# Substitutions in a minibinder against a DUF6950 domain-containing protein

The binder, a helical protein of 66 residues, covered a surface of loops on its target, a DUF6950 domain-containing protein. That surface offered aromatic side chains, accessible backbone and scattered charges. Nothing here was measured; all structures and effects were predicted.

Target sequence: MLIKKTDWNILLDEFIAKNRFKGFAWGSWDCCKFSNACIKSMTGKDLIPKQLKWKTEAEAMRSIKEYGKTLSKSIAKACKEKGVMQVDKAFMQKGDLVVYKEESELVGISDGFKVLTPSDDMVVAKQNVEIISVWRVSNG

Starting binder sequence: DYERQAEEFFRGAPTPSDYRRLDREELEFKLRQLESILEIVPDNPQYVELTLKHIAVVEAQLKALA

Structure prediction before any mutation:
């Protein structure tokens, strides 16, 4: 079960600041790995099951399909297994895991206003995304 | 369940001084978010009143930035 540490708010800020200029890389710093790393900074534990690994885009897509068919369903499955609860998107807050849609489904971490995700050369904050689901780690 | 989510939301919501630190785009997002919350909790006077108070603060700050 994932539970936020007492100082999770500061830990998340420090993690983002430290990693701000890391660029997108499949298997290490993609939208799923970035989101998992943020959750780990807040909780000390991984959301992504240990057996799910990938190094390329093709491997990532295959892992998602095999685990939960789509990214949205895979995130929901992982969240339910770890006690991460869905909240209505209107109540999105800092630290929330956000599944959203552009040309494809994506995942990121809310900063309270926008959705943080890696781009080619840095972590960016995307505004006005089409939110599919929002998931919140318990404060315990 | 929306009552529990609203309670959690407002416990973590910005104070009036925190709203003054937000830029125009962040304030505009907050306004839209608060308006959406009004549509979700219309039968709960406590959260309607609280949401309206936050909207007033955000609107005042947006006007100050104009």
């Amino acid at each position: 079960m994932l539970i936020k540490k007492t100082d999770w708010n500061i830990l998340l800020d420090e993690f983002i600041a430290k990693n701000r200029f890391k660029g997108f890389a499949w298997g290490s710093w993609d939208c799923c790995k970035f989101s998992n790393a943020c959750i780990k900074s807040m909780t000390g534990k991984d959301l992504i099951p240990k057996q799910l690994k990938w190094k390329t885009e093709a491997e990532a897509m295959r892992s998602i399909k095999e685990y939960g068919k789509t990214l949205s369903k895979s995130i929901a499955k992982a969240c339910k297994e770890k006690g991460v609860m869905q909240v209505d998107k209107a109540f999105m807050q800092k630290g929330d895991l956000v599944v959203y849609k552009e040309e494809s489904e994506l995942v990121g971490i809310s900063d309270g206003f926008k959705v943080l995700t890696p781009s080619d050369d840095m972590v960016v904050a995307k505004q006005n995304v089409e939110i599919i689901s929002v998931w919140r780690v318990s404060n315990g | 369940d929306y009552e529990r989510q609203a309670e959690e939301f407002f416990r973590g919501a910005p104070t009036p001084s925190d709203y003054r630190r937000l830029d125009r785009e962040e304030l505009e997002f907050k306004l839209r978010q608060l308006e959406s919350i009004l549509e979700i909790v219309p039968d709960n006077p406590q959260y309607v009143e609280l949401t309206l108070k936050h909207i007033a603060v955000v609107e005042a700050q947006l006007k100050a930035l104009a």

The binder's helix 1 lay against target Phe91, near target Val87, Asp88 and Arg136. Helix 3 reached Phe91 too, and ran past target Ala90 and Met92 to target Phe113 and Lys114. Each step was made on the running best, initially the starting design, and compared with it. Substitutions always refer to the binder.

## Step 1: Glu8→Phe + Phe9→Tyr

With Glu8→Phe + Phe9→Tyr in helix 1, the binder was predicted to bind far worse. Glu8 had formed a salt bridge with target Arg136, whereas phenylalanine only grazed Arg136 and Gln93. Tyr9 kept the packing on target Phe91 and added packing and a backbone hydrogen bond with Gln93. The lost charge pair was the likelier cost, though the substitutions were not separated.

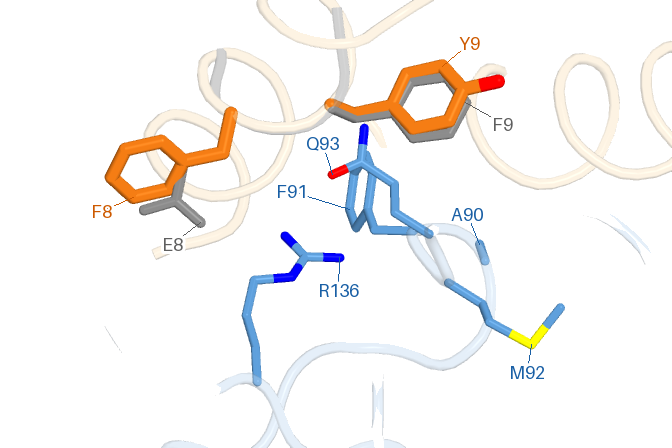
Glu8→Phe + Phe9→Tyr near target Phe91, Gln93 and Arg136, with old side chains gray, new ones orange and target residues blue. These views use one predicted model apiece and draw its polar contacts as dashes; the text goes by what most predictions agree on, which may be fewer bonds.

## Step 2: Glu26→Ala

In the Glu26→Ala variant, predicted recognition of the target was poorer than in the running best. Both side chains packed against target Phe113 from helix 3, so the contacts alone did not explain the drop. A methyl group may have covered the ring less well than glutamate's longer stem.

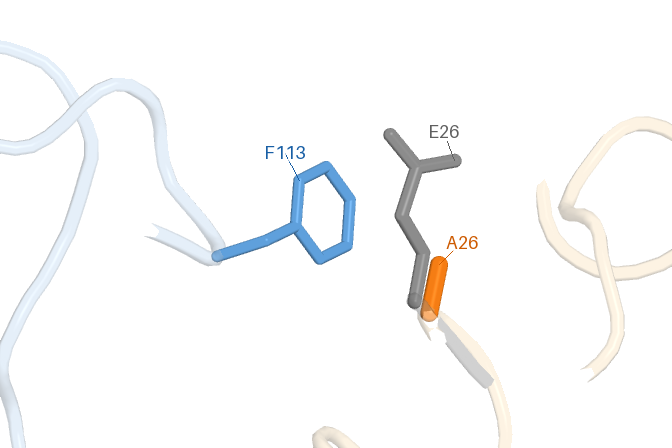
Glu26→Ala beside target Phe113.

## Step 3: Leu22→Tyr + Lys30→Arg

The model suggested that Leu22→Tyr + Lys30→Arg left affinity lower than before. Position 22, in a loop, and position 30, in helix 3, both lay against target Phe113 before and after. The bulkier groups gained no new partner, but the cause of the decline remained unclear.

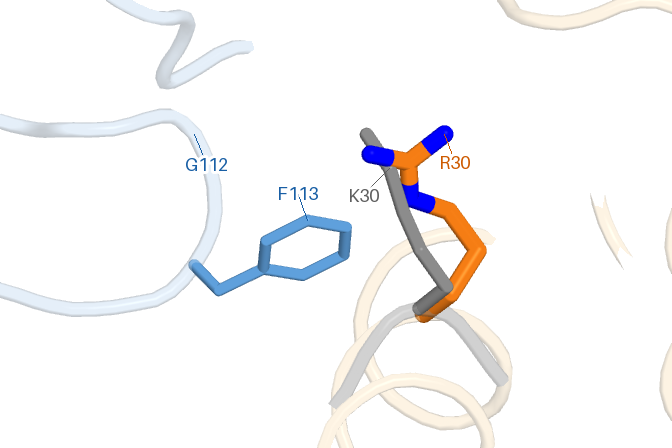
Lys30→Arg with target Gly112 and Phe113.

## Step 4: Phe9→Tyr + Glu26→Gln

Phe9→Tyr + Glu26→Gln enhanced predicted binding, and the variant became the running best. Tyr9 again retained target Phe91 while adding packing and a backbone hydrogen bond with target Gln93. Gln26 stayed on target Phe113, keeping glutamate's length without its charge. Either could have supplied the gain. Tyrosine's presence here also pointed to Glu8→Phe as the trouble in step 1.

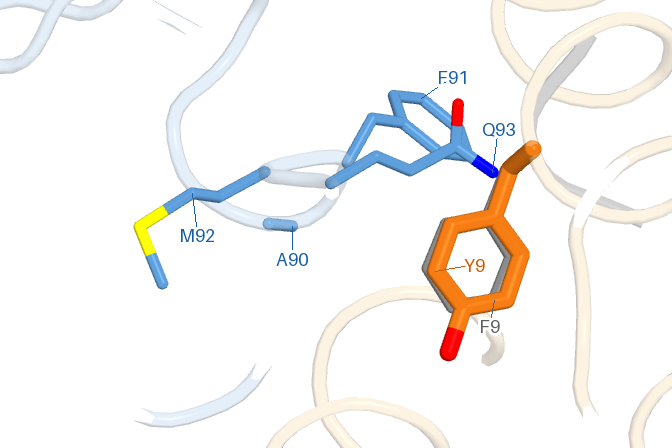
Phe9→Tyr with target Phe91, Met92 and Gln93.

## Step 5: Phe29→His + Ile37→Phe

The computed outcome of Phe29→His + Ile37→Phe, both in helix 3, was a large loss of binding. Phe29 had spanned target Met92 and Phe113, but the smaller, more polar histidine reached only Phe113. Phe37 kept target Phe91 and lost Ala90. Elsewhere, binder Arg32 lost its hydrogen bond to target Asn128, and binder Ile40 left target Asp88. A poorer hydrophobic fit seemed likely.

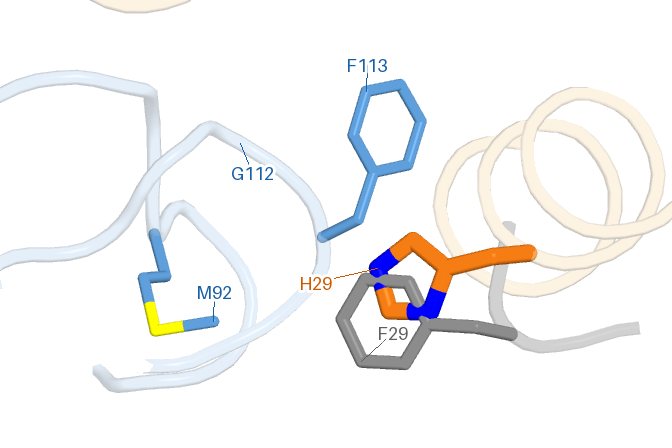
Phe29→His with target Met92 and Phe113.

## Step 6: Arg32→Met + Ile37→Asn

For the Arg32→Met + Ile37→Asn variant, expected affinity fell steeply. The binder could not be placed reliably, so its new contacts were unknown. Methionine could not reproduce Arg32's hydrogen bond to target Asn128, and asparagine put a polar amide where Ile37 had packed on target Ala90 and Phe91. Either helix 3 change could have been responsible.

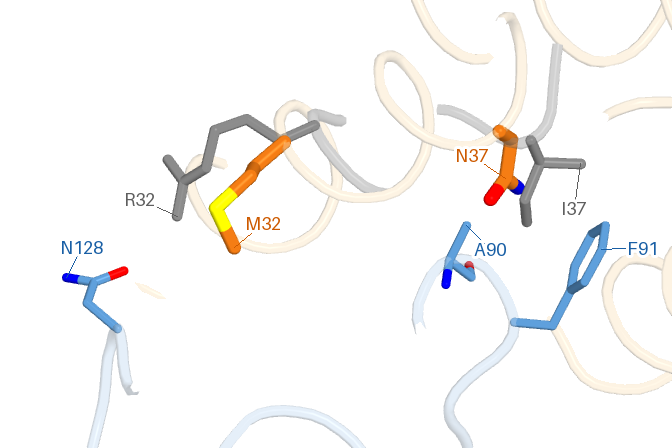
Arg32→Met + Ile37→Asn with target Ala90, Phe91 and Asn128.

## Step 7: Gln5→Ile

With Gln5→Ile in helix 1, modelled binding was much weaker. Isoleucine still packed on target Val87 and Phe91, but had no amide to hydrogen-bond to the backbone of target Asp88. Binder Tyr2 also lost its hydrogen bond to Asp88. This single substitution suggested that hydrophobic contact could not replace the polar anchoring here.

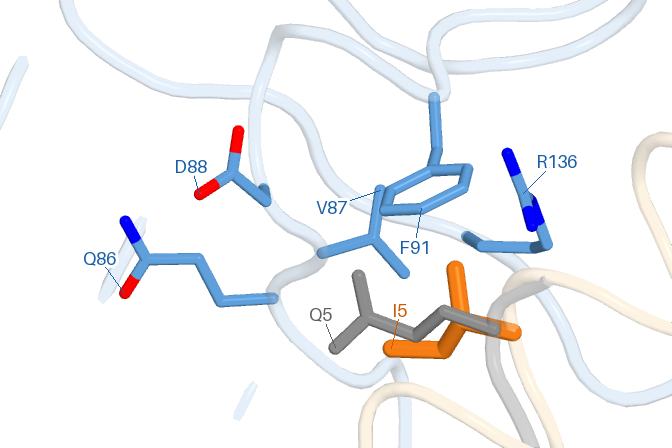
Gln5→Ile with target Val87, Asp88 and Phe91.

## Step 8: Ala6→Ile + Lys30→Met

In the Ala6→Ile + Lys30→Met variant, predicted recognition was far poorer than in the running best. Position 6 in helix 1 still touched target Phe91, and position 30 still touched target Phe113, but binder Ile40 lost contact with target Asp88. The branched isoleucine may have crowded Phe91, or lysine's charge may have mattered; the contacts did not settle it.

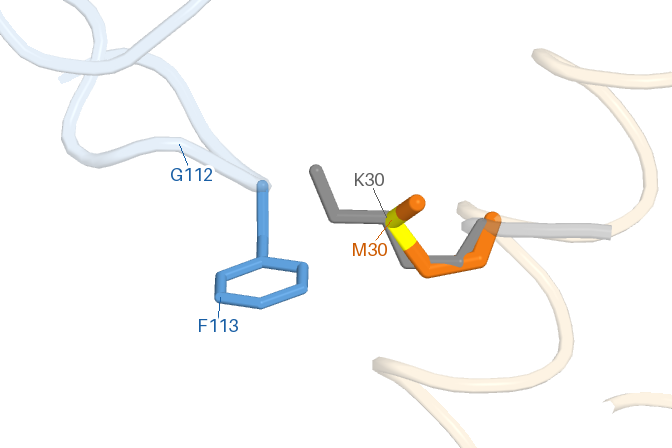
Lys30→Met with target Gly112 and Phe113.

## Step 9: Gln5→Arg + Gln33→Met

The model suggested that Gln5→Arg + Gln33→Met left affinity far lower, and it gave no dependable placement. Both glutamines had hydrogen-bonded to target backbone: Gln5 at Asp88, and Gln33, from helix 3, at Ala90 and Met92. Methionine lacked the amide, and arginine differed in reach and geometry, so both anchors may have been disrupted.

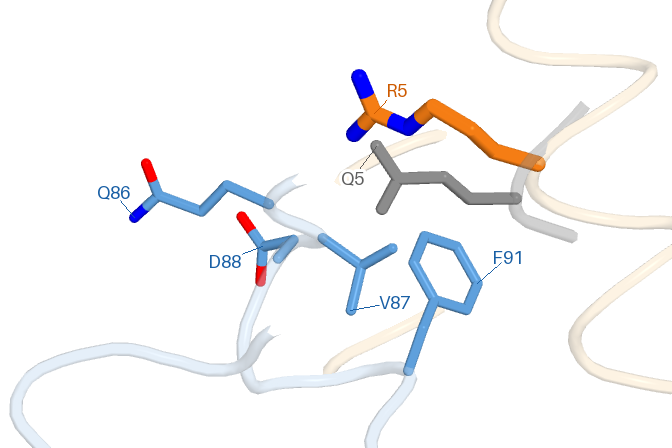
Gln5→Arg, laid onto the earlier design's pose, with target Val87, Asp88 and Phe91.

## Step 10: Tyr9→Gln + Ser36→Gly

Tyr9→Gln + Ser36→Gly greatly diminished predicted binding and left the binder's position uncertain. The first removed the ring that had rested on target Phe91 and Gln93. Ser36 had only brushed target Ala90, but glycine could have loosened helix 3. Their separate costs were unknown.

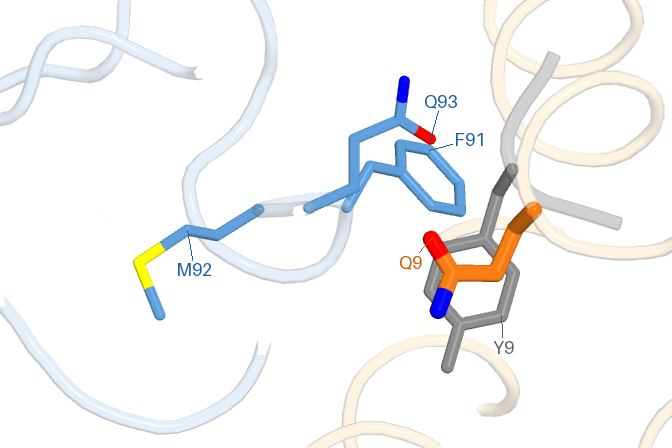
Tyr9→Gln with target Phe91, Met92 and Gln93.

## Step 11: Ile40→Lys

The computed outcome of Ile40→Lys was a gain in binding, making this the running best. Ile40, in helix 3, had packed against target Asp88 and Phe91. Lysine kept both, reached target Ala90 and formed a salt bridge with Asp88. Its hydrocarbon stem and charged tip apparently suited a spot where a ring adjoined an acid. The gain came although binder Arg32 lost its hydrogen bond to target Asn128.

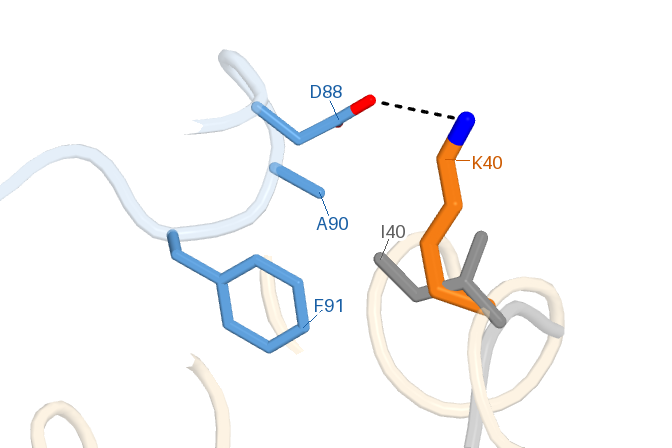
Ile40→Lys with target Asp88, Ala90 and Phe91.

## Step 12: Gly12→Met

For the Gly12→Met variant, expected affinity stayed about level, and the running best was retained. Gly12, in helix 1, had scarcely reached target Gln93, whereas methionine packed on Gln93 and target Trp8. Binder Arg32 also regained its bond to target Asn128. The added packing was perhaps too peripheral to matter.

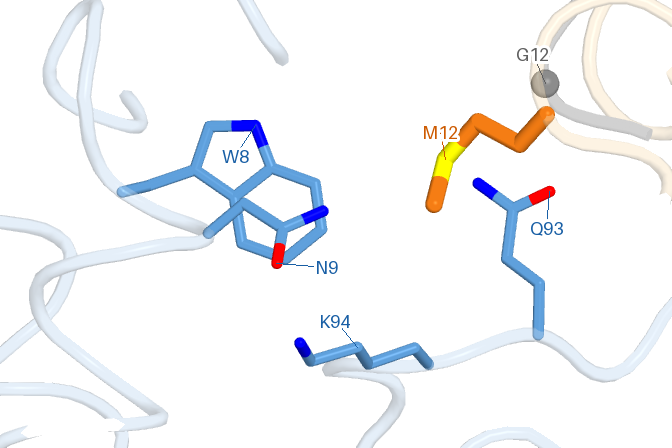
Gly12→Met with target Trp8 and Gln93.

## Step 13: Pro42→Lys

With Pro42→Lys, the binder was predicted to bind about the same, and the substitution was not kept. Neither residue at this loop position held a lasting contact with the target, so the new charge had no evident partner. The bond from binder Arg32 to target Asn128 reappeared, again without benefit.

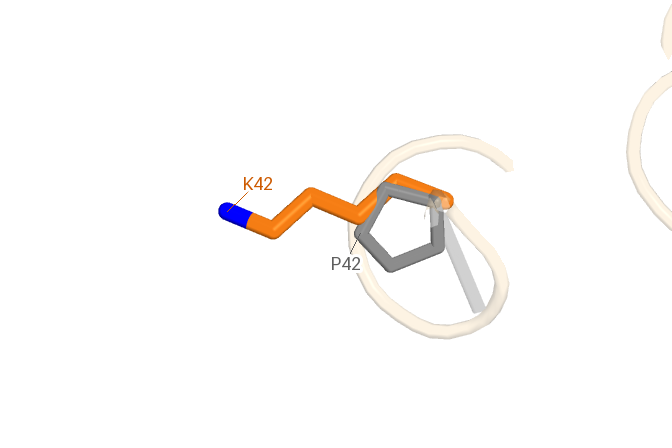
Pro42→Lys, with no target residue close enough to be drawn.

## Step 14: Gln26→Tyr + Phe29→Met

In the Gln26→Tyr + Phe29→Met variant, computed recognition was much poorer, and no trustworthy arrangement of the complex emerged. Gln26 had lain on target Phe113, and Phe29 on target Met92 and Phe113. Tyrosine may have crowded this patch, or flexible methionine may have filled it less well than a flat ring. As in step 5, Phe29 was not replaced alone.

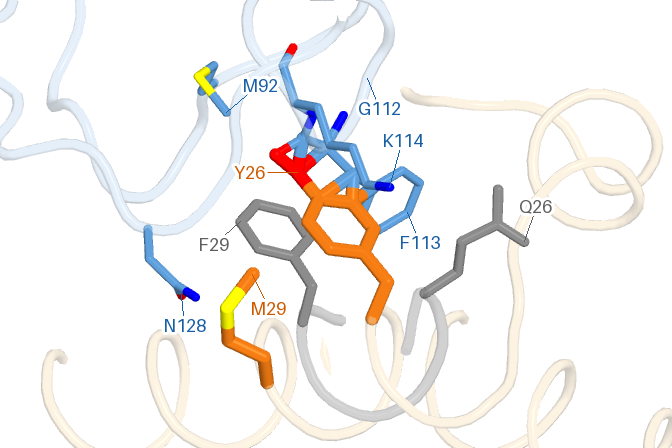
Gln26→Tyr + Phe29→Met with target Met92, Phe113 and Lys114.

## Step 15: Leu22→Met

The model suggested that Leu22→Met left affinity roughly where it was, so leucine stayed. Methionine packed on target Phe113 from the loop as leucine had. A nonpolar chain of similar size seemed sufficient there.

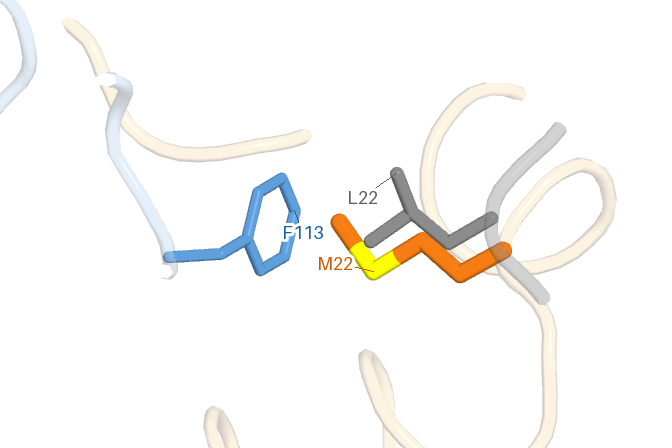
Leu22→Met beside target Phe113.

## Step 16: Glu8→Met + Gly12→Ala

Glu8→Met + Gly12→Ala sharply diminished modelled binding. Met8 kept the backbone hydrogen bond that Glu8 now made with target Gln93, but lost the salt bridge to target Arg136. Ala12, like glycine, only skimmed Gln93. Since position 12 had tolerated methionine, the missing acid was the likelier cause, echoing step 1.

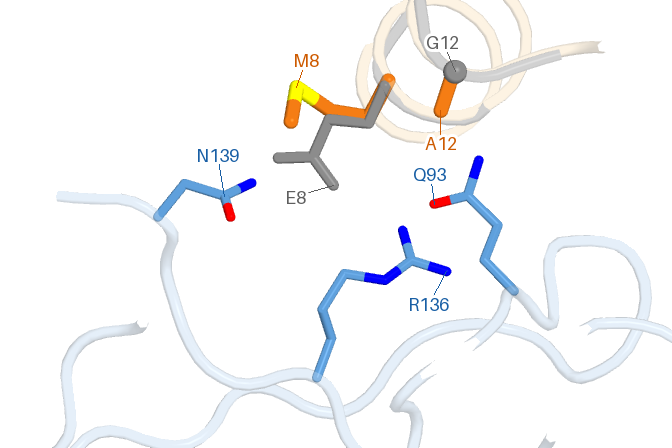
Glu8→Met + Gly12→Ala with target Gln93 and Arg136.

## Step 17: Glu25→Ala + Lys30→Tyr

The predicted outcome of Glu25→Ala + Lys30→Tyr was a large loss of binding. Alanine gave up Glu25's salt bridge to target Lys114 and hydrogen bond to target Gln127. Tyr30 made only glancing contact with target Gly112 and Phe113, where lysine had packed, and binder Leu22 also left Phe113. The two helix 3 changes appeared to loosen this end of the interface, in unknown shares.

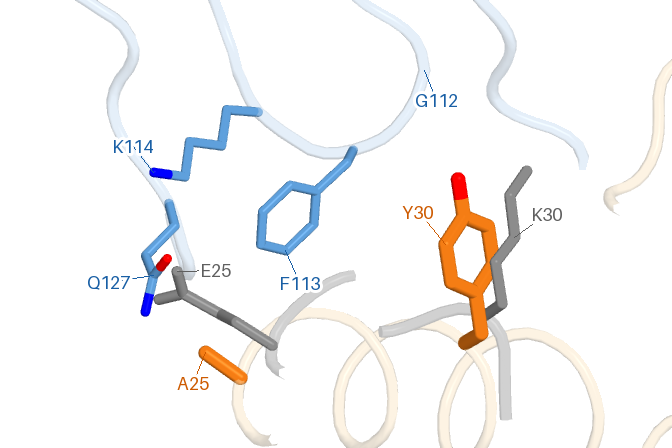
Glu25→Ala + Lys30→Tyr with target Phe113, Lys114 and Gln127.

## The best design

The best design came from step 11 and carried Phe9→Tyr + Glu26→Gln + Ile40→Lys. It was predicted to bind far better than the starting design, with a confidently modelled interface.

Final binder sequence: DYERQAEEYFRGAPTPSDYRRLDREQLEFKLRQLESILEKVPDNPQYVELTLKHIAVVEAQLKALA

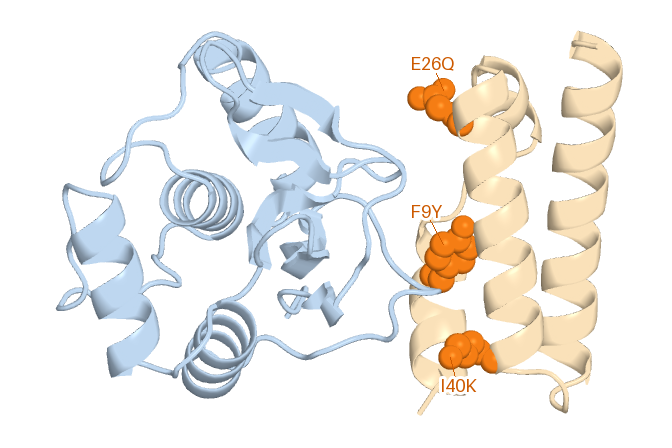
The whole final complex, with the target pale blue, the binder pale orange and the side chains that differ from the start as orange spheres.

## What this target wants from a binder

The predictions favored close packing around two target rings. Phe91 was surrounded by binder Tyr2, Gln5, Ala6, Tyr9, Ile37 and Lys40, and Phe113 by binder Leu22, Gln26, Phe29 and Lys30. The preferred pattern was aromatic at 9 and 29, small at 6, aliphatic at 37, leucine or methionine at 22, glutamine at 26 and lysine at 30. Most of these preferences rested on paired substitutions and were tentative.

The predictions also favored matched polar partners: binder Lys40 for target Asp88, binder Glu8 for target Arg136, and binder Glu25 for target Lys114, with binder Gln5 and Gln33 bonding to the target's backbone. Single substitutions gave the clearest support to lysine at 40 and glutamine at 5.

The changes to avoid were replacing those acids or glutamines with nonpolar residues, trimming position 26 to alanine and, less certainly, adding bulk around the two rings. Methionine at 12 and lysine at 42 offered no predicted advantage.